The surface this nanobody covered was a stretch of strands and their adjoining loops, where aromatic and aliphatic side chains lay among charged ones. It belonged to a DUF4247 domain-containing protein from Streptosporangiaceae. Every structure and binding outcome here was computed, and none was measured.

The target's sequence was: MRRLAVCAALLTLVACGPSHEDLVLRSLPELERVARTIGPDASGKRTIAGIEFLDVYRFRDRVYFVTGEAVEGVDPFGYVWSPERPPAHEINGGAASTFEHLRGEWYSWSDFY

The nanobody began as: EVQLVESGGGLVQAGESLRLSCAASGSIDIRVYMGWYRQPPGKQREGVAAILGNGVAFYAESVKGRFAISKANAKNTVYLQMNSLRPEDTAVYYCKVANPDVAYWGQGTQVTVSS

Predicted starting complex, target first:
């Protein structure tokens, strides 16, 4: 179910352009090149391929690209580059993260609770 | 093991302020984010505010402009300044400290706002 930042009229829906996720998917090669440069202590806002990220940081063998908070909460969400293995979904008392596979080694990610 | 100690709750009148503190002790992995959640009487726990390791903060819409989250980097302590309190802010407030692998929760502190 696609959720564009819908303009008021139907004509403006056509004129609104691609979703944020579409822009990210088009930019994965550049995002990956940046991800490879993120060291264990690096953190901070970055603009990559014209896309603003509130934080880009490495945790273990994964790189997180934070775009915002969840729609109905305060938990962060964004994208994860996970080149070594799919990220683990931990429910029981670890990080309550949800990952959805996008393409290659890239996942959308959000924390809940 | 990480232990969380919450403080600063209490009984106040509508329009007043409270400041919650949550101190985390023990070994915590890098990329910790911290937050506050609340459980109003008879309702499910809901997010209130969170702060990332780099200082970026998020707020529930119902508290934007009234609450402010901050942290003391050297102390592994997060604060929630709650201004202009309303009766609907009455809840048990829980601290959460998390990284992508693990989350820890505090025992909660009661905030009661009388009209």
């Amino acid at each position: 179910m696609r959720r564009l930042a819908v303009c008021a009229a139907l004509l403006t829906l056509v004129a609104c352009g691609p979703s944020h996720e579409d822009l990210v998917l088009r930019s994965l090669p550049e995002l990956e090149r940046v991800a490879r440069t993120i060291g264990p202590d690096a953190s901070g806002k970055r603009t990559i391929a014209g896309i603003e990220f509130l934080d880009v940081y490495r945790f273990r063998d994964r790189v997180y690209f934070v775009t915002g908070e969840a729609v109905e909460g305060v938990d962060p969400f964004g994208y994860v580059w996970s080149p070594e293995r799919p990220p683990a979904h931990e429910i029981n008392g670890g990080a309550a993260s949800t990952f959805e596979h996008l393409r290659g080694e890239w996942y959308s990610w959000s924390d809940f609770y | 093991e990480v232990q969380l100690v919450e403080s600063g709750g209490g009984l106040v009148q509508a329009g007043e302020s409270l400041r919650l503190s949550c101190a985390a002790s023990g070994s915590i992995d890098i990329r910790v984010y911290m937050g506050w959640y609340r459980q109003p009487p008879g309702k499910q726990r809901e997010g209130v505010a969170a702060i990332l390791g780099n200082g970026v903060a998020f707020y529930a819409e119902s508290v934007k402009g009234r609450f402010a989250i901050s942290k003391a980097n050297a102390k592994n302590t997060v604060y929630l300044q709650m201004n202009s309190l309303r009766p609907e802010d009455t809840a048990v407030y829980y601290c959460k400290v998390a990284n992508p692998d693990v989350a820890y929760w505090g025992q909660g502190t009661q905030v009661t706002v009388s009209s």

Residues were numbered sequentially along each chain, not by an antibody scheme. In the starting model, the binder's CDR1 reached the target's Tyr57, Phe59 and Pro76, and CDR2 lay against Leu54, Asp55 and Val74. CDR3 met Phe59, Tyr64, Arg60, Arg62 and Asp75, while framework residues leaned on Tyr113.

The first variant changed asparagine 99 to isoleucine and proline 100 to tyrosine, both in CDR3. It was predicted to be very harmful. Both original residues had rested on the target's Phe59, and Pro100 also on Tyr64. The variant could not be placed reliably, so crowding among those rings was only a possible explanation.

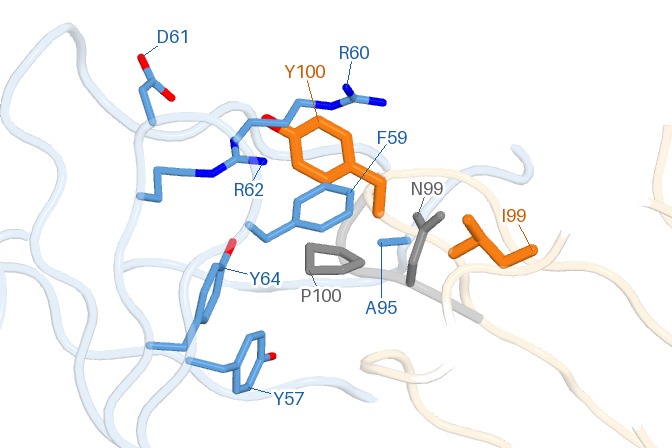
Asparagine 99 to isoleucine and proline 100 to tyrosine, laid onto the earlier pose near target Phe59 and Tyr64, with old side chains gray, new ones orange and target residues blue. These views use one predicted model apiece and draw its polar contacts as dashes; the description keeps to bonds found in a majority of the models.

Next came leucine 52 to phenylalanine in CDR2, with alanine 103 to glycine in CDR3. The predicted effect was strongly negative. Leu52 had sat against the target's Pro76, while Ala103 only grazed Gly94 and Ala95. No dependable complex emerged to show whether added bulk or a looser loop was responsible.

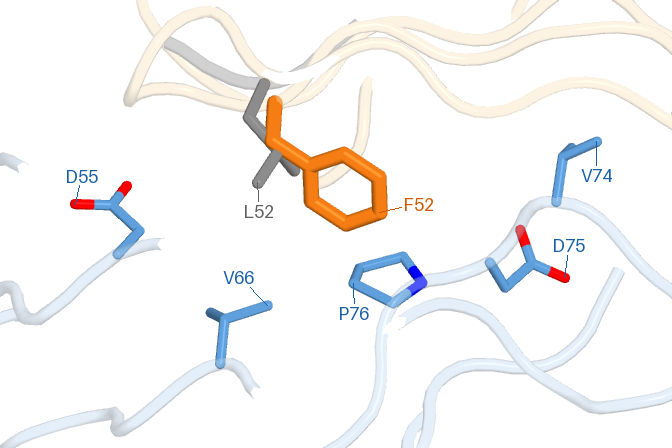
Leucine 52 to phenylalanine, overlaid on the earlier pose beside target Asp55 and Pro76.

Changing valine 32 to threonine in CDR1 and asparagine 54 to serine in CDR2 was predicted to be helpful. Val32 had lacked a steady partner, whereas Thr32 met the target's Tyr57. Ser54 kept the hydrogen bond to the backbone of target Leu54, bonded to Asp55 through its own backbone, and touched Gly44. The binder's Leu52 and Val56 also settled against Leu54, suggesting that a shorter side chain let CDR2 fit more closely. Both replacements were carried forward in the best design so far.

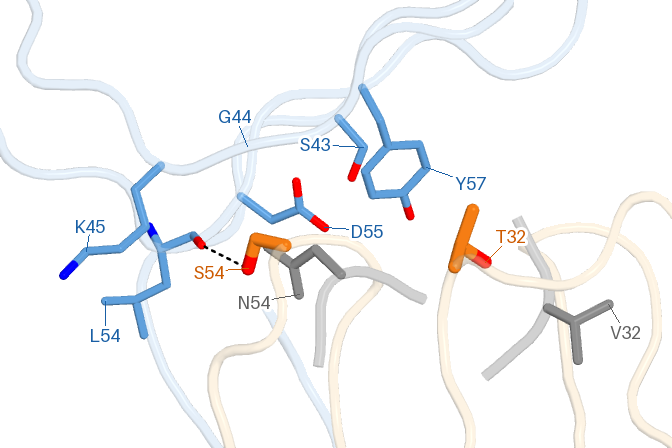
Valine 32 to threonine and asparagine 54 to serine, with target Gly44, Leu54, Asp55 and Tyr57.

With phenylalanine 58 to valine in CDR2 and proline 100 to alanine in CDR3, that design was expected to become a weaker binder. Val58 kept the target's Val74 but lost Leu54 and Glu69. Ala100 kept Tyr64 but gave up Tyr57 and Phe59. Its new contact with Trp109 and backbone hydrogen bond to Ser97 apparently did not compensate.

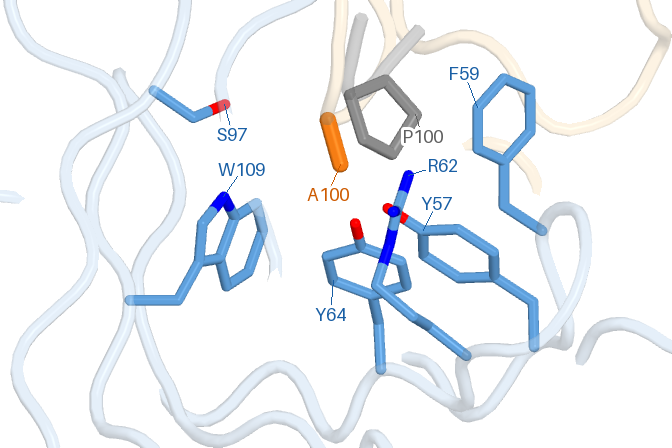
Proline 100 to alanine, among target Tyr57, Phe59, Tyr64, Ser97 and Trp109.

The predicted effect of threonine 32 to serine with serine 54 to alanine was negative. Ser32, a methyl group smaller, no longer held the target's Tyr57. Ala54 still touched Asp55 but made neither of the serine's hydrogen bonds, and the binder's Leu52 slipped off target Leu54. Either replacement could have accounted for the decline.

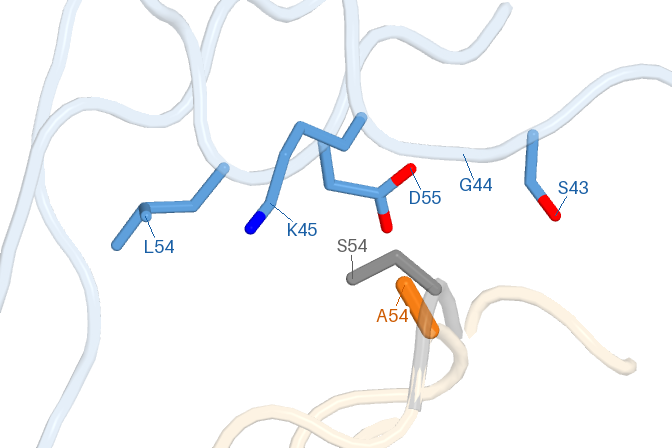
Serine 54 to alanine, beside target Gly44, Leu54 and Asp55.

Another variant combined tyrosine 33 to asparagine in CDR1 with leucine 52 to glycine in CDR2. It was expected to be a much weaker binder. Tyr33 had hydrogen-bonded to the target's Asp75 and the Val74 backbone while resting on Pro76, and Leu52 had covered Leu54 and Asp55. Removing so much side chain probably hollowed out the interface, though the resulting arrangement was uncertain.

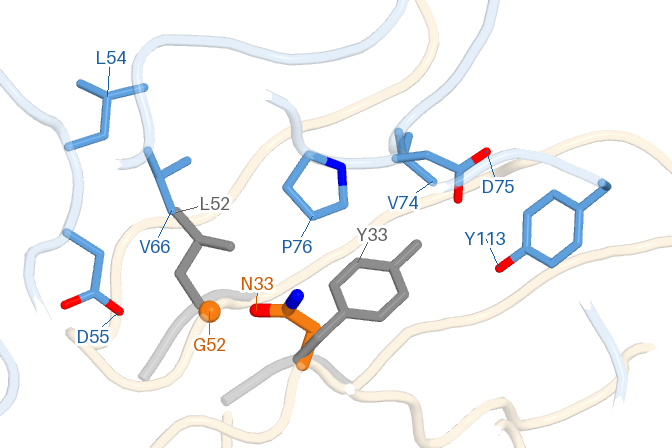
Tyrosine 33 to asparagine and leucine 52 to glycine, overlaid on the earlier pose near target Leu54, Asp75 and Pro76.

Serine 54 to threonine, paired with proline 100 to phenylalanine, was predicted to be very harmful. The serine had fitted against the target's Gly44 and Asp55, and the proline against Tyr57, Phe59 and Tyr64. The new contacts could not be trusted, but both variants with an aromatic residue at binder position 100 had now fared badly, hinting at limited room.

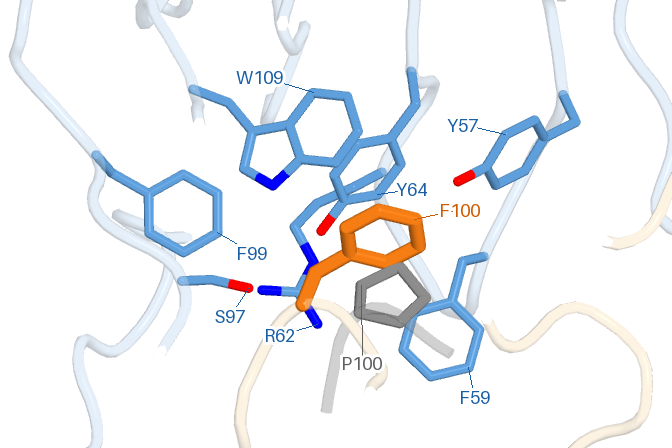
Proline 100 to phenylalanine, among target Tyr57, Phe59 and Tyr64.

For tyrosine 33 to lysine with phenylalanine 58 to valine, the predicted effect was negative. Lys33 retained the target's Pro76 but lacked the tyrosine's hydrogen bonds to Val74 and Asp75. Val58 reached Glu69 and Val74, yet both it and the binder's Val56 lost target Leu54. Polar and nonpolar contacts had thinned together.

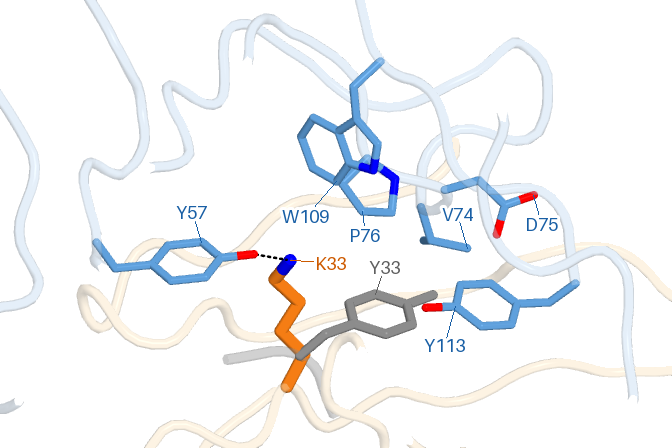
Tyrosine 33 to lysine, near target Val74, Asp75 and Pro76.

Tyrosine 33 to lysine appeared again, now with leucine 52 to isoleucine. This pair was predicted to be harmless, about level with the best design so far. Here Lys33 kept the target's Pro76 and the bond to the Val74 backbone, and formed a salt bridge with Asp75. Ile52 held Leu54, though not Asp55. Lysine therefore seemed able to stand in for tyrosine when it engaged the same partners. Neither replacement was kept.

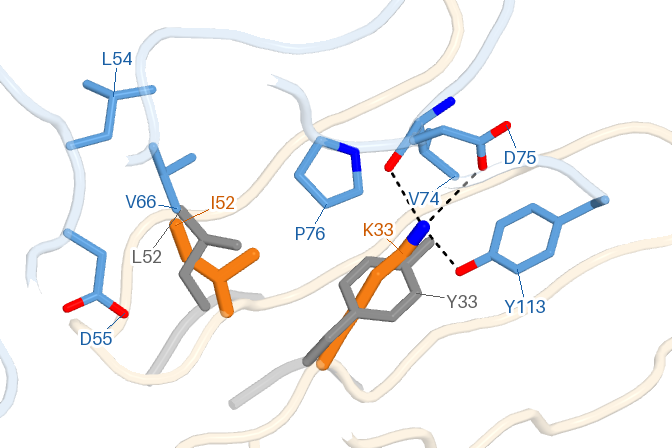
Tyrosine 33 to lysine and leucine 52 to isoleucine, with target Leu54, Val74, Asp75 and Pro76.

Two CDR2 replacements, serine 54 to proline and tyrosine 59 to glutamate, were expected to give a weaker binder. Pro54 still touched the target's Gly44 and Asp55 but, having neither a hydroxyl nor a backbone NH, lost the hydrogen bonds. Glu59, like the tyrosine, only brushed Glu69 and Val74, although its negative charge near Glu69 may also have mattered.

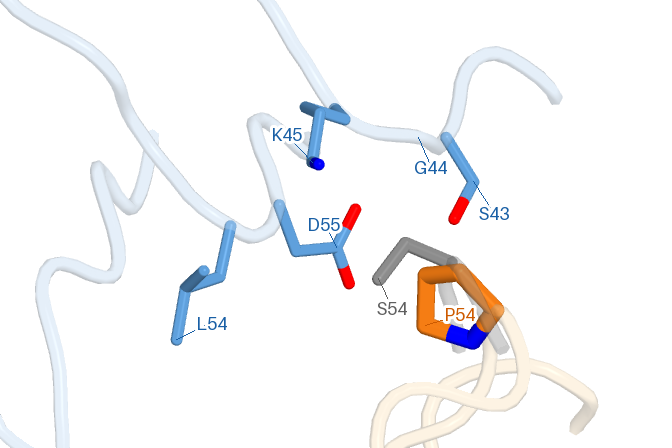
Serine 54 to proline, beside target Gly44, Leu54 and Asp55.

In the same loop, glycine 53 to isoleucine with serine 54 to asparagine was predicted to be harmful. Gly53 had made a backbone hydrogen bond to the target's Asp55, whereas Ile53 scarcely reached Asp55 or Ser43. Asn54 made its original hydrogen bonds, but the binder's Leu52 and Val56 left target Leu54. This again suggested that small residues seated the loop better.

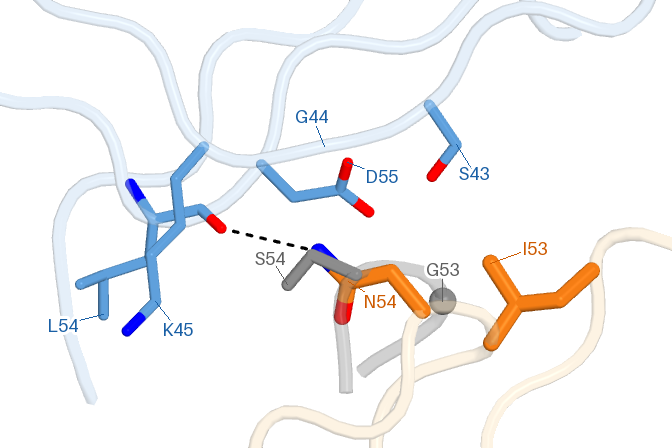
Glycine 53 to isoleucine and serine 54 to asparagine, near target Ser43, Leu54 and Asp55.

Glycine 53 to phenylalanine and asparagine 99 to leucine together had a strongly negative predicted effect. The original residues had engaged the target's Asp55 and Phe59, respectively. A ring in place of glycine may have been too bulky, but without a credible placement the cause stayed open.

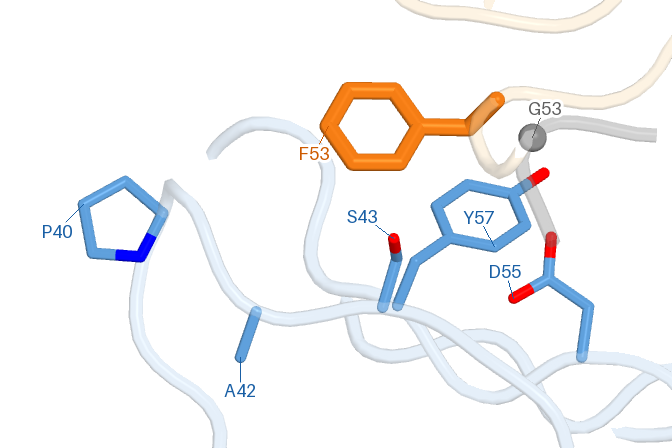
Glycine 53 to phenylalanine, near target Ser43, Asp55 and Tyr57.

A variant with leucine 52 to proline and tyrosine 59 to leucine was expected to be a far weaker binder. Leu52 had lain against the target's Leu54 and Asp55, while Tyr59 was peripheral. Proline may have distorted CDR2 as well as removing the leucine's contacts, though the modelled complex was too uncertain to tell.

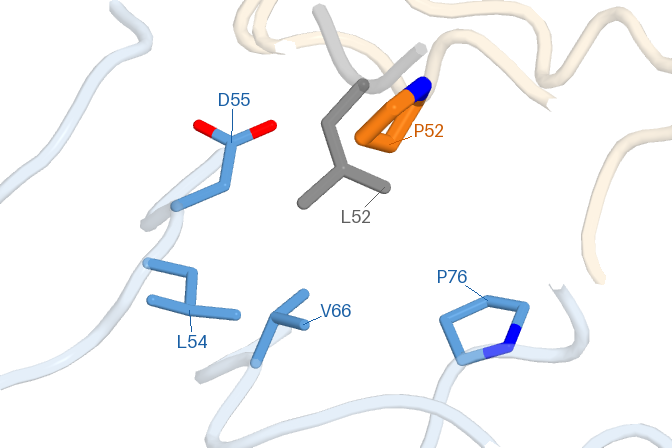
Leucine 52 to proline, beside target Leu54, Asp55 and Pro76.

Then came threonine 32 to leucine with phenylalanine 58 to leucine, and the predicted effect was positive. Leu32 kept the target's Tyr57 and extended to Phe59, a natural match between a longer nonpolar side chain and aromatic rings. Leu58 kept Val74 but lost Leu54 and Glu69, and the binder's Lys96 lost a contact with Tyr113. Those contacts were evidently dispensable here, although neither replacement was tested alone. Both entered the best design so far.

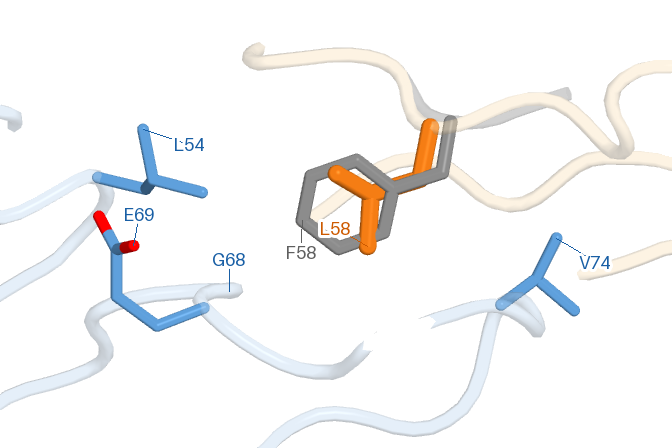
Phenylalanine 58 to leucine, with target Leu54, Glu69 and Val74.

On that background, leucine 58 to aspartate and tyrosine 59 to arginine were predicted to be very harmful. Leu58 had rested on the target's Val74, which Tyr59 only skimmed. No reliable arrangement was found, but a carboxylate would plausibly suit neither the nonpolar Val74 nor the acidic Glu69 nearby.

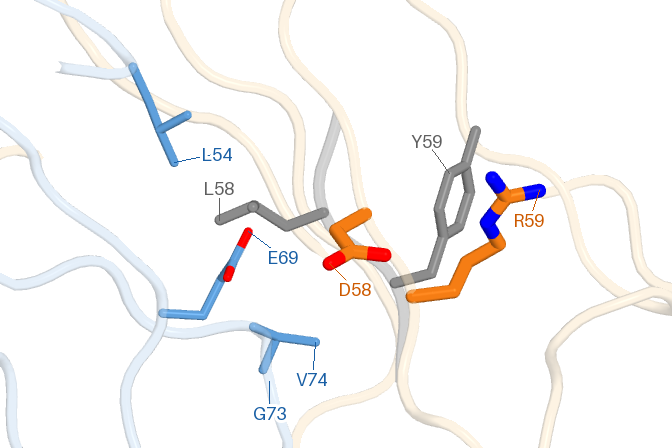
Leucine 58 to aspartate and tyrosine 59 to arginine, near target Glu69 and Val74.

Changing leucine 32 to isoleucine in CDR1 and aspartate 101 to arginine in CDR3 was expected to give a much weaker binder. Leu32 had spanned the target's Tyr57 and Phe59. Asp101, though close to the acidic Glu90, had formed salt bridges with Arg60 and Arg62. Reversing its charge probably turned those attractions into repulsion, but the new geometry was unresolved and isoleucine may have contributed.

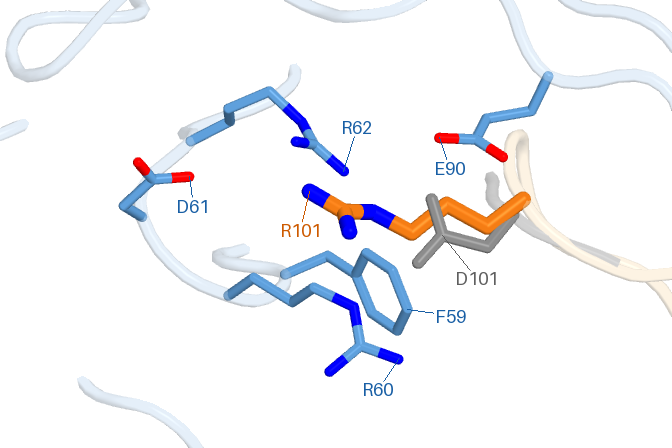
Aspartate 101 to arginine, overlaid on the earlier pose near target Arg60, Arg62 and Glu90.

Tyrosine 59 to phenylalanine in CDR2, with lysine 96 to leucine in CDR3, was predicted to be helpful. Binder position 59 still only grazed the target's Val74. Leu96 traded the lysine's salt bridge with Asp75 for contact with Tyr113, and the binder's Tyr33, Ala98 and Ala103 gathered on that same ring. A nonpolar cluster may have been worth more than an ion pair that was costly to strip of water, though the two replacements were not separated. Both were kept.

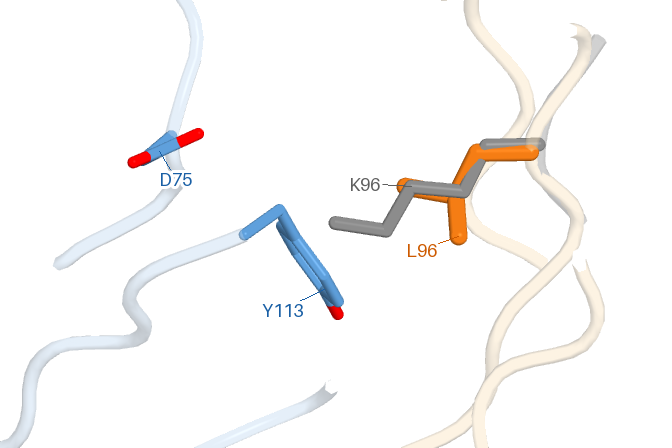
Lysine 96 to leucine, beside target Asp75 and Tyr113.

That variant was the best overall, with a confidently modelled interface, and was expected to be a much stronger binder than the starting nanobody. It differed from the start by Leu32, Ser54, Leu58, Phe59 and Leu96.

Its sequence was: EVQLVESGGGLVQAGESLRLSCAASGSIDIRLYMGWYRQPPGKQREGVAAILGSGVALFAESVKGRFAISKANAKNTVYLQMNSLRPEDTAVYYCLVANPDVAYWGQGTQVTVSS

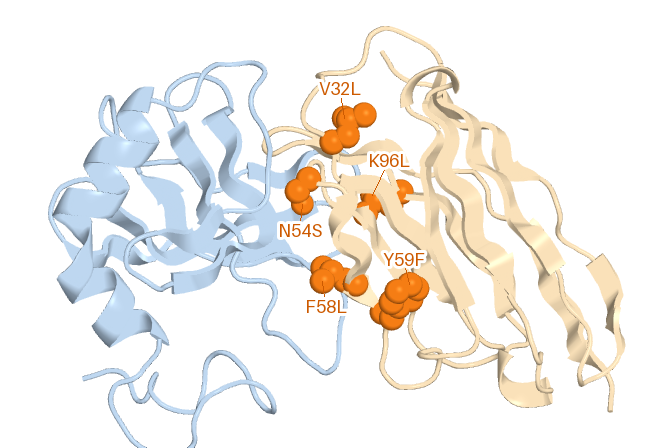
The whole final complex, with the target pale blue, the binder pale orange and the side chains that differed from the start as orange spheres.

So what did this target want from a binder? The predictions favored nonpolar cover for the target's Tyr113, supplied by the binder's Leu96, Ala98, Ala103 and Trp105. The binder's Tyr33 and Tyr37 joined that cluster while hydrogen-bonding to the target's Val74 and Asp75 loop. Against the target's Leu54 and Asp55, the predictions favored an aliphatic residue at binder position 52, glycine at 53 and a small, hydrogen-bonding serine at 54. Leucine at 58 sufficed to cover Val74, and leucine at 32 accompanied a gain, although its contacts were not evident in the final model. In CDR3, they favored Asn99 and a compact Pro100 against the target's aromatic patch, with an acidic Asp101 facing Arg60 and Arg62.

Because the replacements came in pairs, the warnings remained inferences. The predictions disfavored designs with bulk at binder positions 53 or 100, lost hydrogen bonds at 33 or 54, or glycine, proline or phenylalanine at 52. They also went against designs with valine or aspartate at 58, or a positive charge at 101.